User: The target is elongation factor Tu from Capnocytophaga.

Target sequence: MRINANLFLYKEGRKTPFSNGYRPLFSINGKNYSGEIHLKDRNYLSPGEKSIVKIVFFHDYLELQVGEILYFSEDTRIILGEIEVLEID

Starting minibinder: MSELDRAIADLINFAAETRQSVEEAEEVTREAYERLARAARRIQRRIEELRRRVPPGDEEALHLLLHAQWKMEDALKEAKRKLEAAEREQ

Structure prediction before any mutation:
């Protein structure tokens, strides 16, 4: 399942930038799903930055709505940032 | 939180920290790479052990184990890339 989203990486979310193909866990309806983040006009995104991104989820049938806020993490424990769903393909 | 859920979460945390550590490393020595490769094999065995304990129909647990496996594979790939770069400099 593919979406366009406005991603915000919290200043204290990561120590280093992430690059194209970063695959954290997204919390959706109380469960965690891998989503691969594709950056558009940049090679990396640094802590504290925002960008419009494409996200490709491993699963095909997720219950998402435009405008929904999802949180992402590396380890299901510490929230690294958030996304706002802009478009569902 | 069940014992299985905690074990899976700890595994994911280890895999994430491992990936981050490799990403932050300026250089990777042959010895460090070999230590990582041994750790990756140990983690793979642990994934397989935990997978056998996952109840039928618990798709999230299976996915989380796959996610941890991907993180370790990515860590090993990045470590290999850095090792090869370091050896070219010498």
């Amino acid at each position: 399942m593919r979406i366009n989203a406005n991603l915000f990486l919290y200043k204290e979310g990561r120590k280093t930038p992430f690059s194209n193909g970063y695959r954290p866990l997204f919390s959706i309806n109380g469960k965690n799903y891998s989503g691969e983040i594709h950056l558009k006009d940049r090679n990396y995104l640094s802590p504290g930055e925002k960008s419009i991104v494409k996200i490709v989820f491993f699963h095909d049938y997720l219950e998402l709505q435009v405008g929904e806020i999802l949180y992402f993490s590396e380890d299901t424990r510490i929230i690294l940032g958030e996304i706002e769903v802009l478009e569902i393909d | 939180m069940s014992e299985l859920d905690r074990a899976i979460a700890d595994l994911i945390n280890f895999a994430a920290e491992t990936r981050q550590s490799v990403e932050e490393a300026e250089e990777v020595t042959r010895e460090a790479y070999e230590r990582l490769a041994r750790a990756a094999r140990r983690i793979q065995r642990r994934i397989e052990e935990l997978r056998r304990r996952v109840p039928p129909g618990d798709e999230e647990a299976l996915h989380l184990l796959l996610h941890a496996q991907w993180k370790m594979e990515d860590a090993l790939k990045e470590a290999k890339r850095k090792l090869e770069a370091a050896e070219r400099e010498q």

All structures and outcomes here reflect how a prediction model sees the interface, and none is a laboratory measurement.

Round 1 puts leucine in place of the binder's Glu23, which forms a salt bridge with target Arg14 and a hydrogen bond with target Thr16. Which is predicted to bind more tightly, variant or parent sequence?

Advisor: The parent sequence. The variant has no reliably modelled binding arrangement. Leucine offers neither charge nor hydrogen bonds, so it probably leaves those polar target residues without a partner.

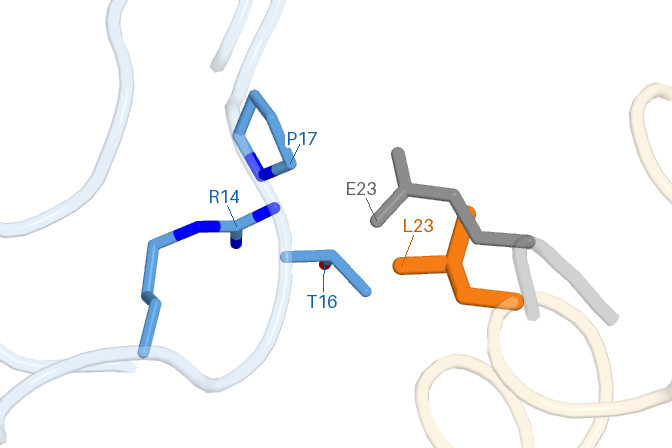
Leucine in place of Glu23 near target Arg14, Thr16 and Pro17, with the old side chain gray, the new one orange and target residues blue. These views use one predicted model apiece and draw its polar contacts as dashes; the discussion ignores those that don't recur across predictions.

User: Round 2 puts arginine in place of Gln20, aspartate in place of Glu59 and leucine in place of Trp70. Gln20 hydrogen-bonds to target Thr16, Glu59 has no steady contact, and Trp70 rests against target Arg23 and Phe58. Is predicted binding tighter or looser?

Advisor: Tighter in the prediction, so this becomes the parent sequence. Arg20 pairs with target Asp75, Leu70 still touches target Phe58, and binder Asn13 gains hydrogen bonds to target Thr76. A positive charge plausibly suits that acidic loop, though no edit is isolated.

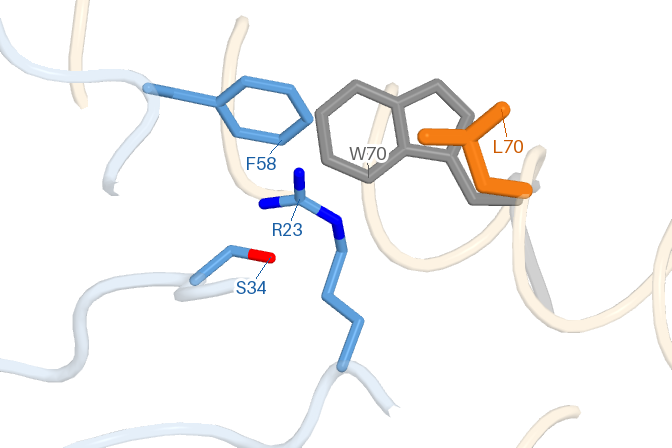
Leucine in place of Trp70, with target Arg23, Ser34 and Phe58.

User: Round 3 puts glutamate in place of Ala86, which has no lasting target contact. Does that cost any predicted binding?

Advisor: Yes, predicted binding is lost, and the edit is dropped. Glu86 makes no steady contact either. Binder Ile12 slips off target Leu25, but the contacts offer no clear explanation.

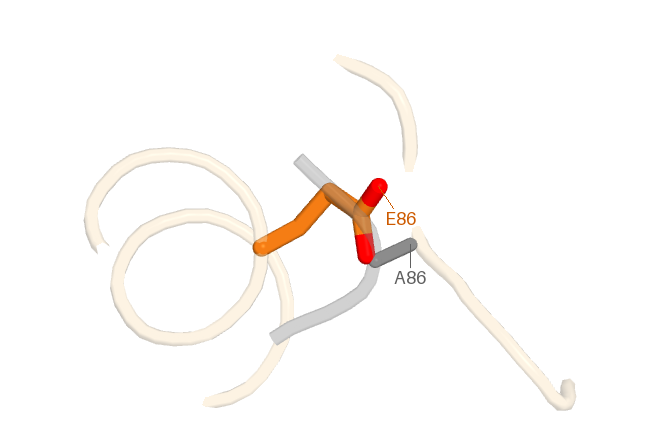
Glutamate in place of Ala86, with no target residue close enough to draw.

User: Round 4 puts tyrosine in place of Ala16, tryptophan in place of Glu60, asparagine in place of His63 and alanine in place of Leu66. On the target, Ala16 touches Glu74 and Asp75, Glu60 pairs with Lys31, His63 contacts Phe58 and His59, and Leu66 meets Phe58. Is the prediction better, worse or the same?

Advisor: Far worse, with no dependable placement of the binder. Crowding at 16, lost charge at 60 and shorter side chains beside target Phe58 could all contribute.

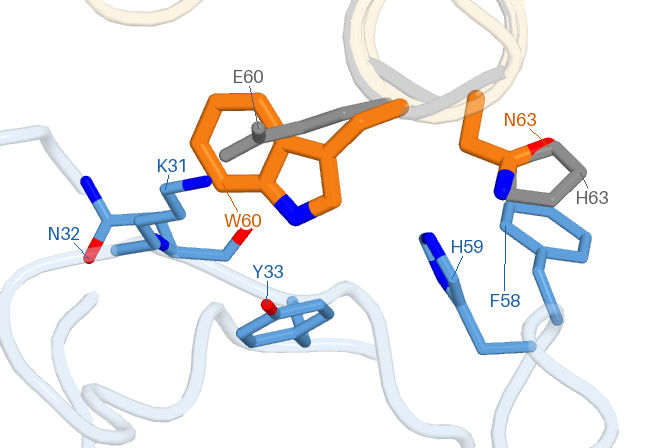
Tryptophan in place of Glu60 and asparagine in place of His63, laid onto the earlier design's pose, with target Lys31, Asn32, Tyr33, Phe58 and His59.

User: Round 5 puts glutamate in place of the binder's Phe14, which has no steady target contact. Would you expect a stronger or weaker binder?

Advisor: Stronger, as modelled, and the edit is kept. Glu14 also stays clear of the target, so the contacts don't explain the gain. Binder Ile12 again leaves target Leu25, suggesting that this contact decides little.

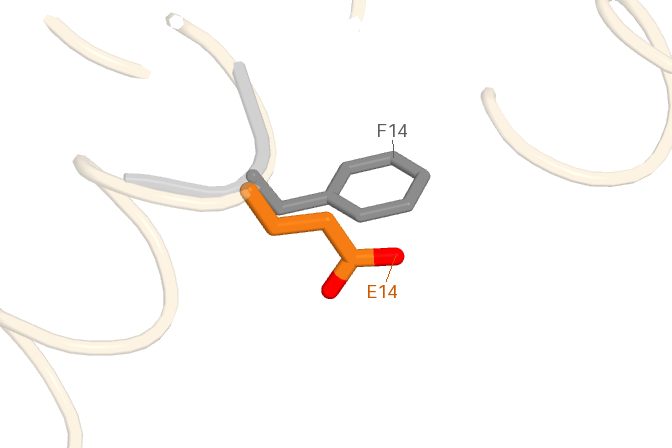
Glutamate in place of Phe14, with no target residue near enough to show.

User: Round 6 puts methionine in place of Glu60, which lies against target Lys31 in a salt bridge. Which way does predicted affinity shift?

Advisor: Sharply downward in the prediction, and the model cannot place the binder with confidence. Methionine is similarly long but uncharged, so the acidic group probably matters here.

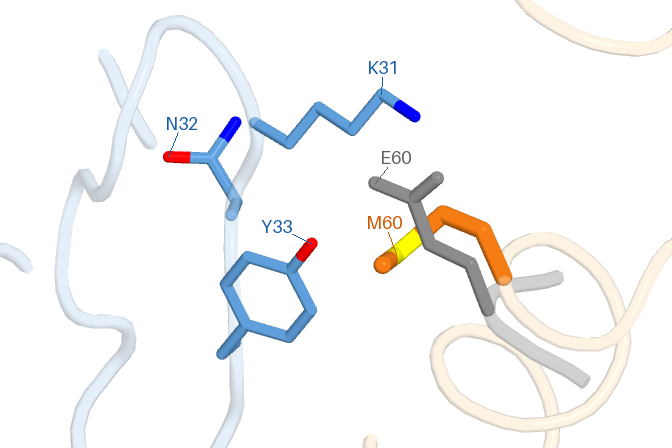
Methionine in place of Glu60, with target Lys31, Asn32 and Tyr33.

User: Round 7 puts glutamine in place of Asn13, which hydrogen-bonds to target Thr76 and its backbone, and glutamate in place of Ala16, which touches target Glu74 and Asp75. Does variant or parent sequence bind more tightly in the model?

Advisor: The parent sequence, by a wide predicted margin. Gln13 bonds to target Arg77 instead, and Glu16 brings a negative charge beside target Glu74. Overshooting the threonine and repelling the acid are both plausible causes.

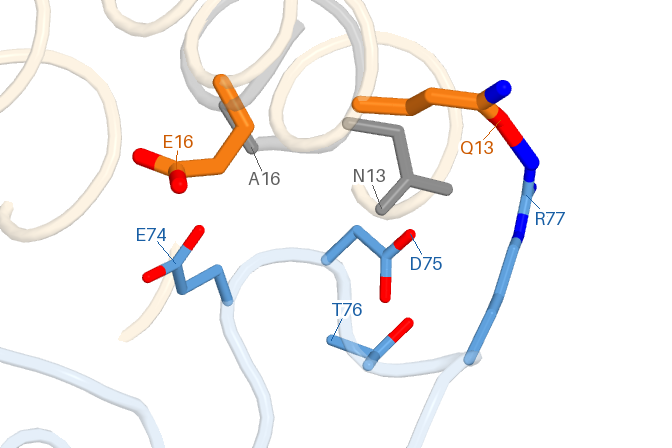
Glutamine in place of Asn13 and glutamate in place of Ala16, with target Glu74, Asp75, Thr76 and Arg77.

User: Round 8 puts phenylalanine in place of both Asn13 and Leu64, glutamine in place of Glu23 and methionine in place of Leu66. On the target, Asn13 bonds to Thr76, Leu64 touches Asn32, Glu23 pairs with Arg14, and Leu66 meets Phe58. Is modelled binding tighter or looser?

Advisor: Much looser in the model, with no trustworthy arrangement. Phe13 cannot make asparagine's hydrogen bonds and Gln23 cannot form a salt bridge, but the blame can't be divided among the edits.

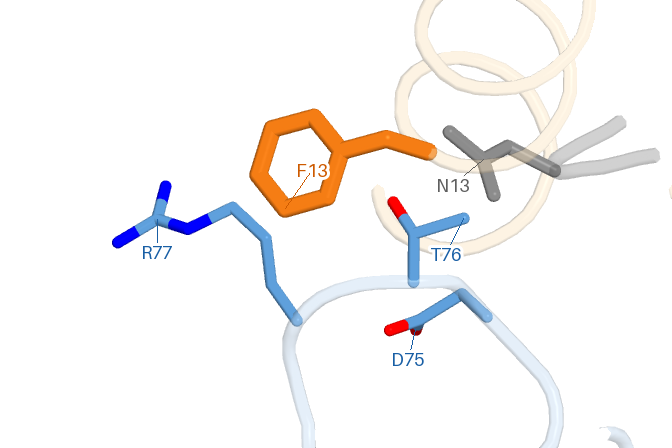
Phenylalanine in place of Asn13, with target Asp75, Thr76 and Arg77.

User: Round 9 puts alanine in place of Leu66, which touches target Phe58, and tyrosine in place of His67, which hydrogen-bonds to target Ser34 and contacts target Arg23, Pro24 and Leu25. Is there a predicted cost?

Advisor: Yes, computed binding falls. Ala66 no longer reaches the target. Tyr67 still touches target Leu25 and Ser34, but its hydrogen bond goes to the backbone of target Glu74, and binder Asn13 loses its bonds to target Thr76. Lost hydrophobic cover or the larger ring may be responsible.

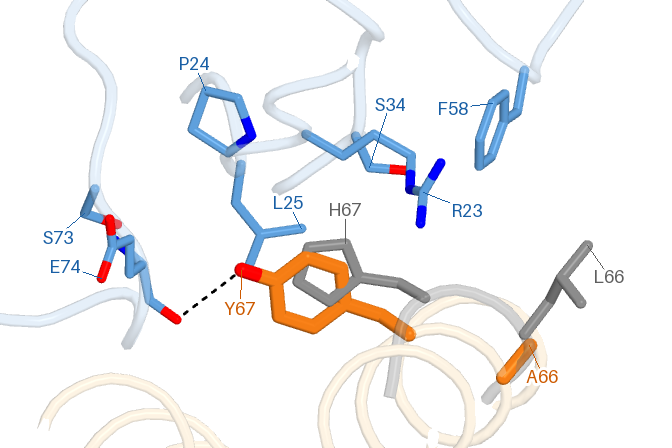
Tyrosine in place of His67 and alanine in place of Leu66, with target Arg23, Pro24, Leu25, Ser34, Phe58, Ser73 and Glu74.

User: Round 10 puts glutamine in place of both His63, which rests against target Phe58 and His59, and Lys71, which pairs with target Glu74. Is predicted binding better, worse or the same?

Advisor: Better, as predicted, and both edits carry forward. Gln63 hydrogen-bonds to the backbone of target Asn32 and Ser34 while touching target Tyr33 and Phe58. Gln71 bonds to target Arg23. Glutamine's amide both donates and accepts hydrogen bonds, which may suit the exposed strand backbone, though either edit could supply the gain.

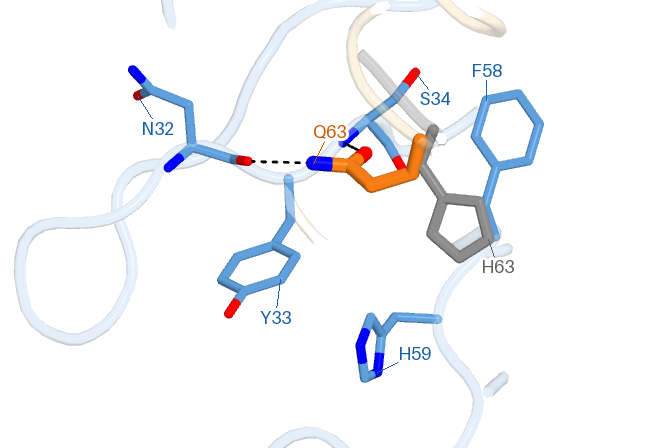
Glutamine in place of His63, with target Asn32, Tyr33, Ser34, Phe58 and His59.

User: Round 11 puts lysine in place of Arg20, which pairs with target Glu74 and Asp75, and serine in place of Glu23, which pairs with target Arg14. Is the modelled binder stronger or weaker?

Advisor: It is predicted to be much weaker. Lys20 holds no steady contact, and Ser23 only hydrogen-bonds to target Thr16. Losing the salt bridges is the likely cause. Lysine keeps the charge but lacks arginine's broad, forked tip.

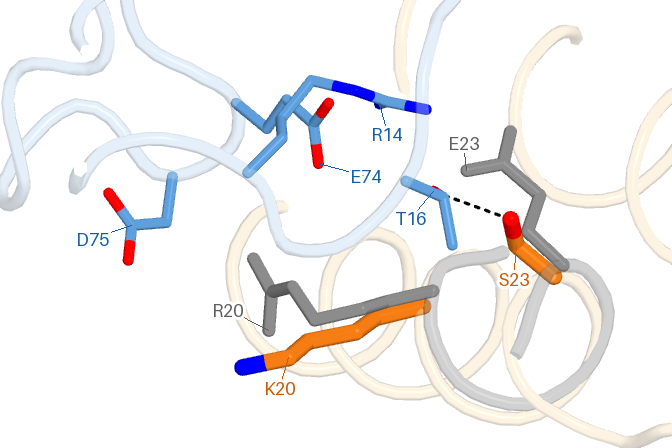
Serine in place of Glu23 and lysine in place of Arg20, with target Arg14, Thr16, Glu74 and Asp75.

User: Round 12 puts aspartate in place of both Asn13, the partner of target Thr76, and Glu48, which has no steady contact. Where does predicted affinity go?

Advisor: Steeply down, in the prediction. Asp13 gains a salt bridge to target Arg77, but gives up the threonine hydrogen bonds and sits near the negative target Asp75. That looks like a poor exchange.

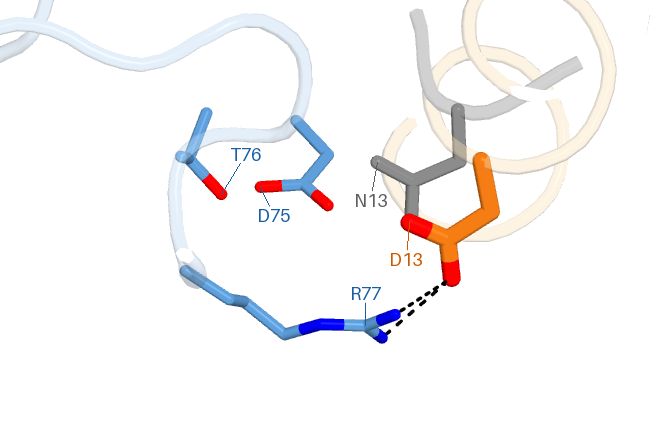
Aspartate in place of Asn13, with target Asp75, Thr76 and Arg77.

User: Round 13 puts tyrosine in place of Ala9, which grazes target Thr76, and histidine in place of Arg20, the partner of target Glu74 and Asp75. Which is expected to bind more tightly, variant or parent sequence?

Advisor: The model favors the parent sequence. Tyr9 touches target Thr76 and bonds to target Asn32, while His20 hydrogen-bonds to target Glu74. A mostly neutral histidine probably cannot replace arginine's salt bridges, though tyrosine may share the blame.

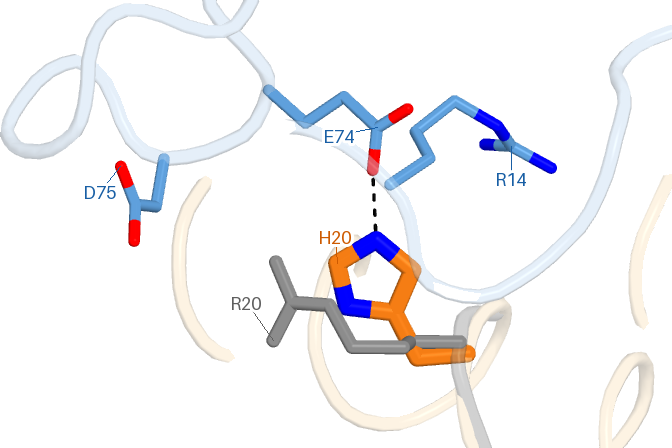
Histidine in place of Arg20, with target Arg14, Glu74 and Asp75.

User: Round 14 puts aspartate in place of Asn13, glutamate in place of Arg35 and arginine in place of Pro55. Only Asn13 has steady contacts, with target Thr76. Is computed binding tighter or looser?

Advisor: Far looser, as computed. Asp13 again sits by target Asp75 and pairs with target Arg77, the other new residues stay out of contact, and binder Gln63 loses its backbone bonds. The repeat with different companions points toward Asp13.

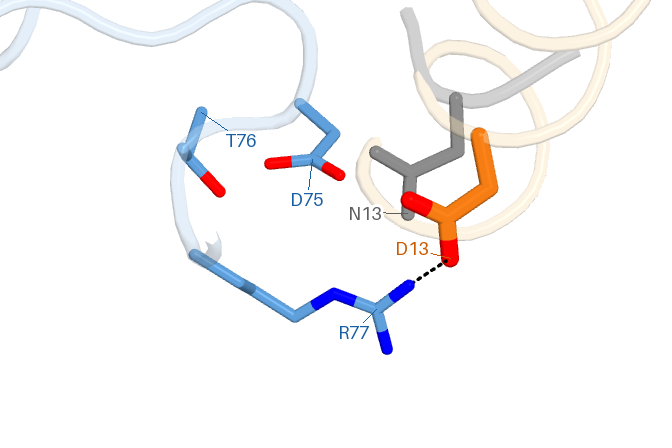
Aspartate in place of Asn13, beside target Asp75, Thr76 and Arg77.

User: Round 15 puts valine in place of Thr18, which has no lasting contact, and aspartate in place of Glu23, which pairs with target Arg14. Does predicted binding suffer?

Advisor: No, predicted binding improves, and both edits are kept. Asp23 preserves the salt bridge, and Val18 stays off the target. Binder Gln63 gains contact with target His59, while several interactions with target Arg23 vanish. The contacts give no clear reason for the gain.

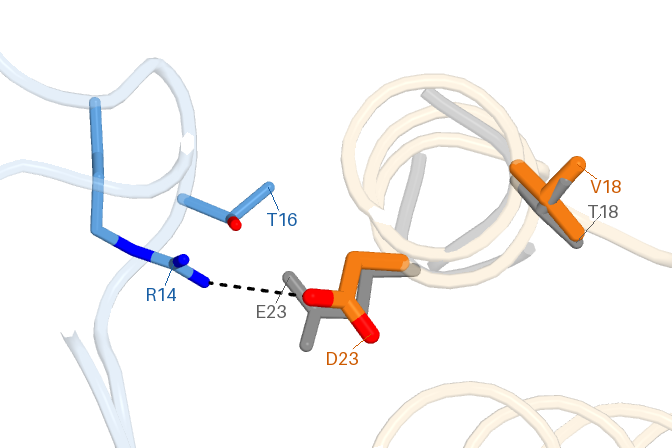
Aspartate in place of Glu23 and valine in place of Thr18, with target Arg14 and Thr16.

User: Round 16 puts asparagine in place of Ala9, arginine in place of Glu17, aspartate in place of Glu60 and isoleucine in place of Glu78. Ala9 brushes target Thr76, Glu60 pairs with target Lys31 and bonds to target Asn32's backbone, and the others have no steady contact. Better, worse or the same in the model?

Advisor: Better in the model, making this the parent sequence. Asn9 hydrogen-bonds to target Thr76. Asp60 keeps the salt bridge and bonds to target Tyr33 and His59. Ile78 makes no steady contact, and Arg17 lies near the like-charged target Arg77. The new hydrogen bonds may outweigh that repulsion, but no edit can be singled out.

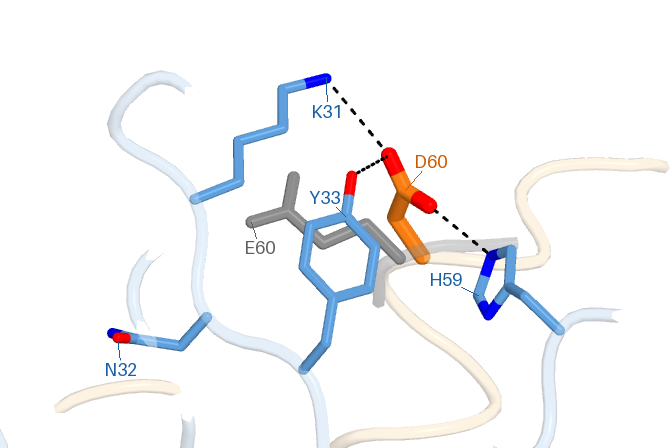
Aspartate in place of Glu60, with target Lys31, Asn32, Tyr33 and His59.

User: Round 17 puts leucine in place of both Ile12, which skims target Leu25, Glu74 and Thr76, and Ala16, which sits against target Glu74 and Asp75. Is a stronger or weaker binder predicted?

Advisor: A much weaker one is predicted. Leu12 touches target Asp75 and Leu16 touches target Glu74, but the binder shifts, and its Asn9 and Asn13 lose hydrogen bonds to target Thr76. Extra bulk at 16 may push the helix away, although it was never tried alone.

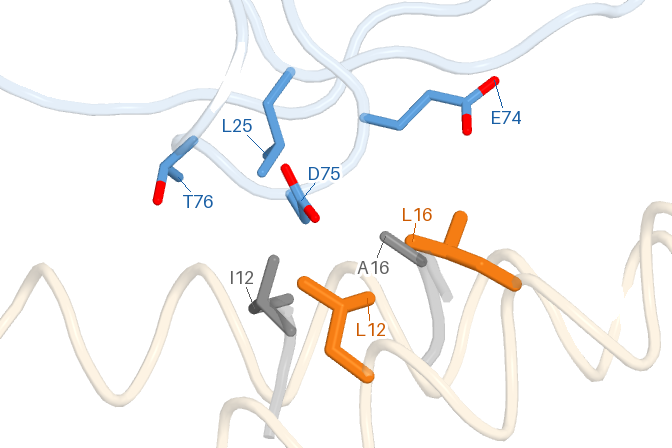
Leucine in place of both Ala16 and Ile12, with target Leu25, Glu74, Asp75 and Thr76.

User: Round 18 puts glutamate in place of Asp23, the salt-bridge partner of target Arg14. In which direction does predicted affinity move?

Advisor: Neither; predicted affinity is about unchanged, and the parent sequence stays. Glu23 keeps the bridge while approaching the like-charged target Glu74. Charge seems to matter more than length here, hinting that round 15's gain owed little to aspartate.

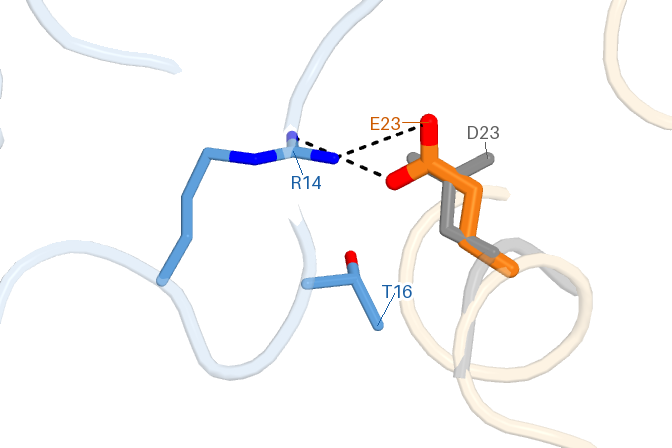
Glutamate in place of Asp23, with target Arg14 and Thr16.

User: Which design is best overall?

Advisor: The one from round 16, which also carries the edits of rounds 2, 5, 10 and 15. It is predicted to bind far better than the start, with a confidently modelled interface.

Its sequence: MSELDRAINDLINEAARVRRSVDEAEEVTREAYERLARAARRIQRRIEELRRRVPPGDDDALQLLLHAQLQMEDALKIAKRKLEAAEREQ

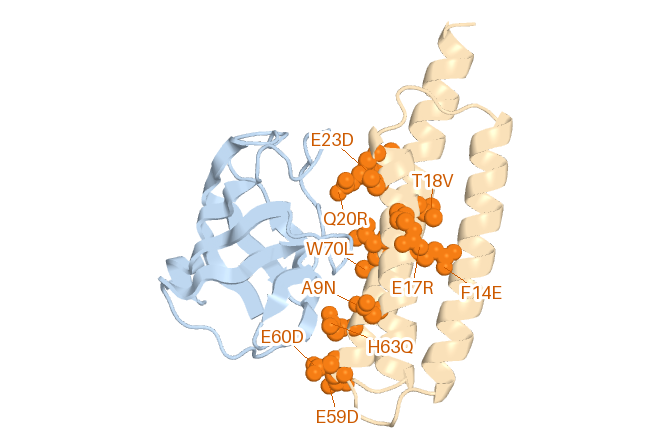
The whole final complex, with the target pale blue, the binder pale orange and side chains that differ from the start as orange spheres.

User: What does this target want from a binder?

Advisor: On the binder's first helix, the predictions favor asparagines at 9 and 13 for target Thr76, a small alanine at 16 and arginine at 20 for the acidic loop at target Glu74 and Asp75, and either acid at 23 for target Arg14.

On the third helix, they favor an acid at 60 for target Lys31, glutamine at 63 for the target's strand backbone, leucines at 66 and 70 against target Phe58, histidine at 67 for target Ser34, and glutamine at 71 for target Arg23.

The clearest thing to avoid is a hydrophobic residue at 23 or 60, since such an edit alone lowers predicted binding at each. Evidence from combined edits is less certain, but argues against replacing Asn13 or Arg20, enlarging Ala16, or shrinking Leu66.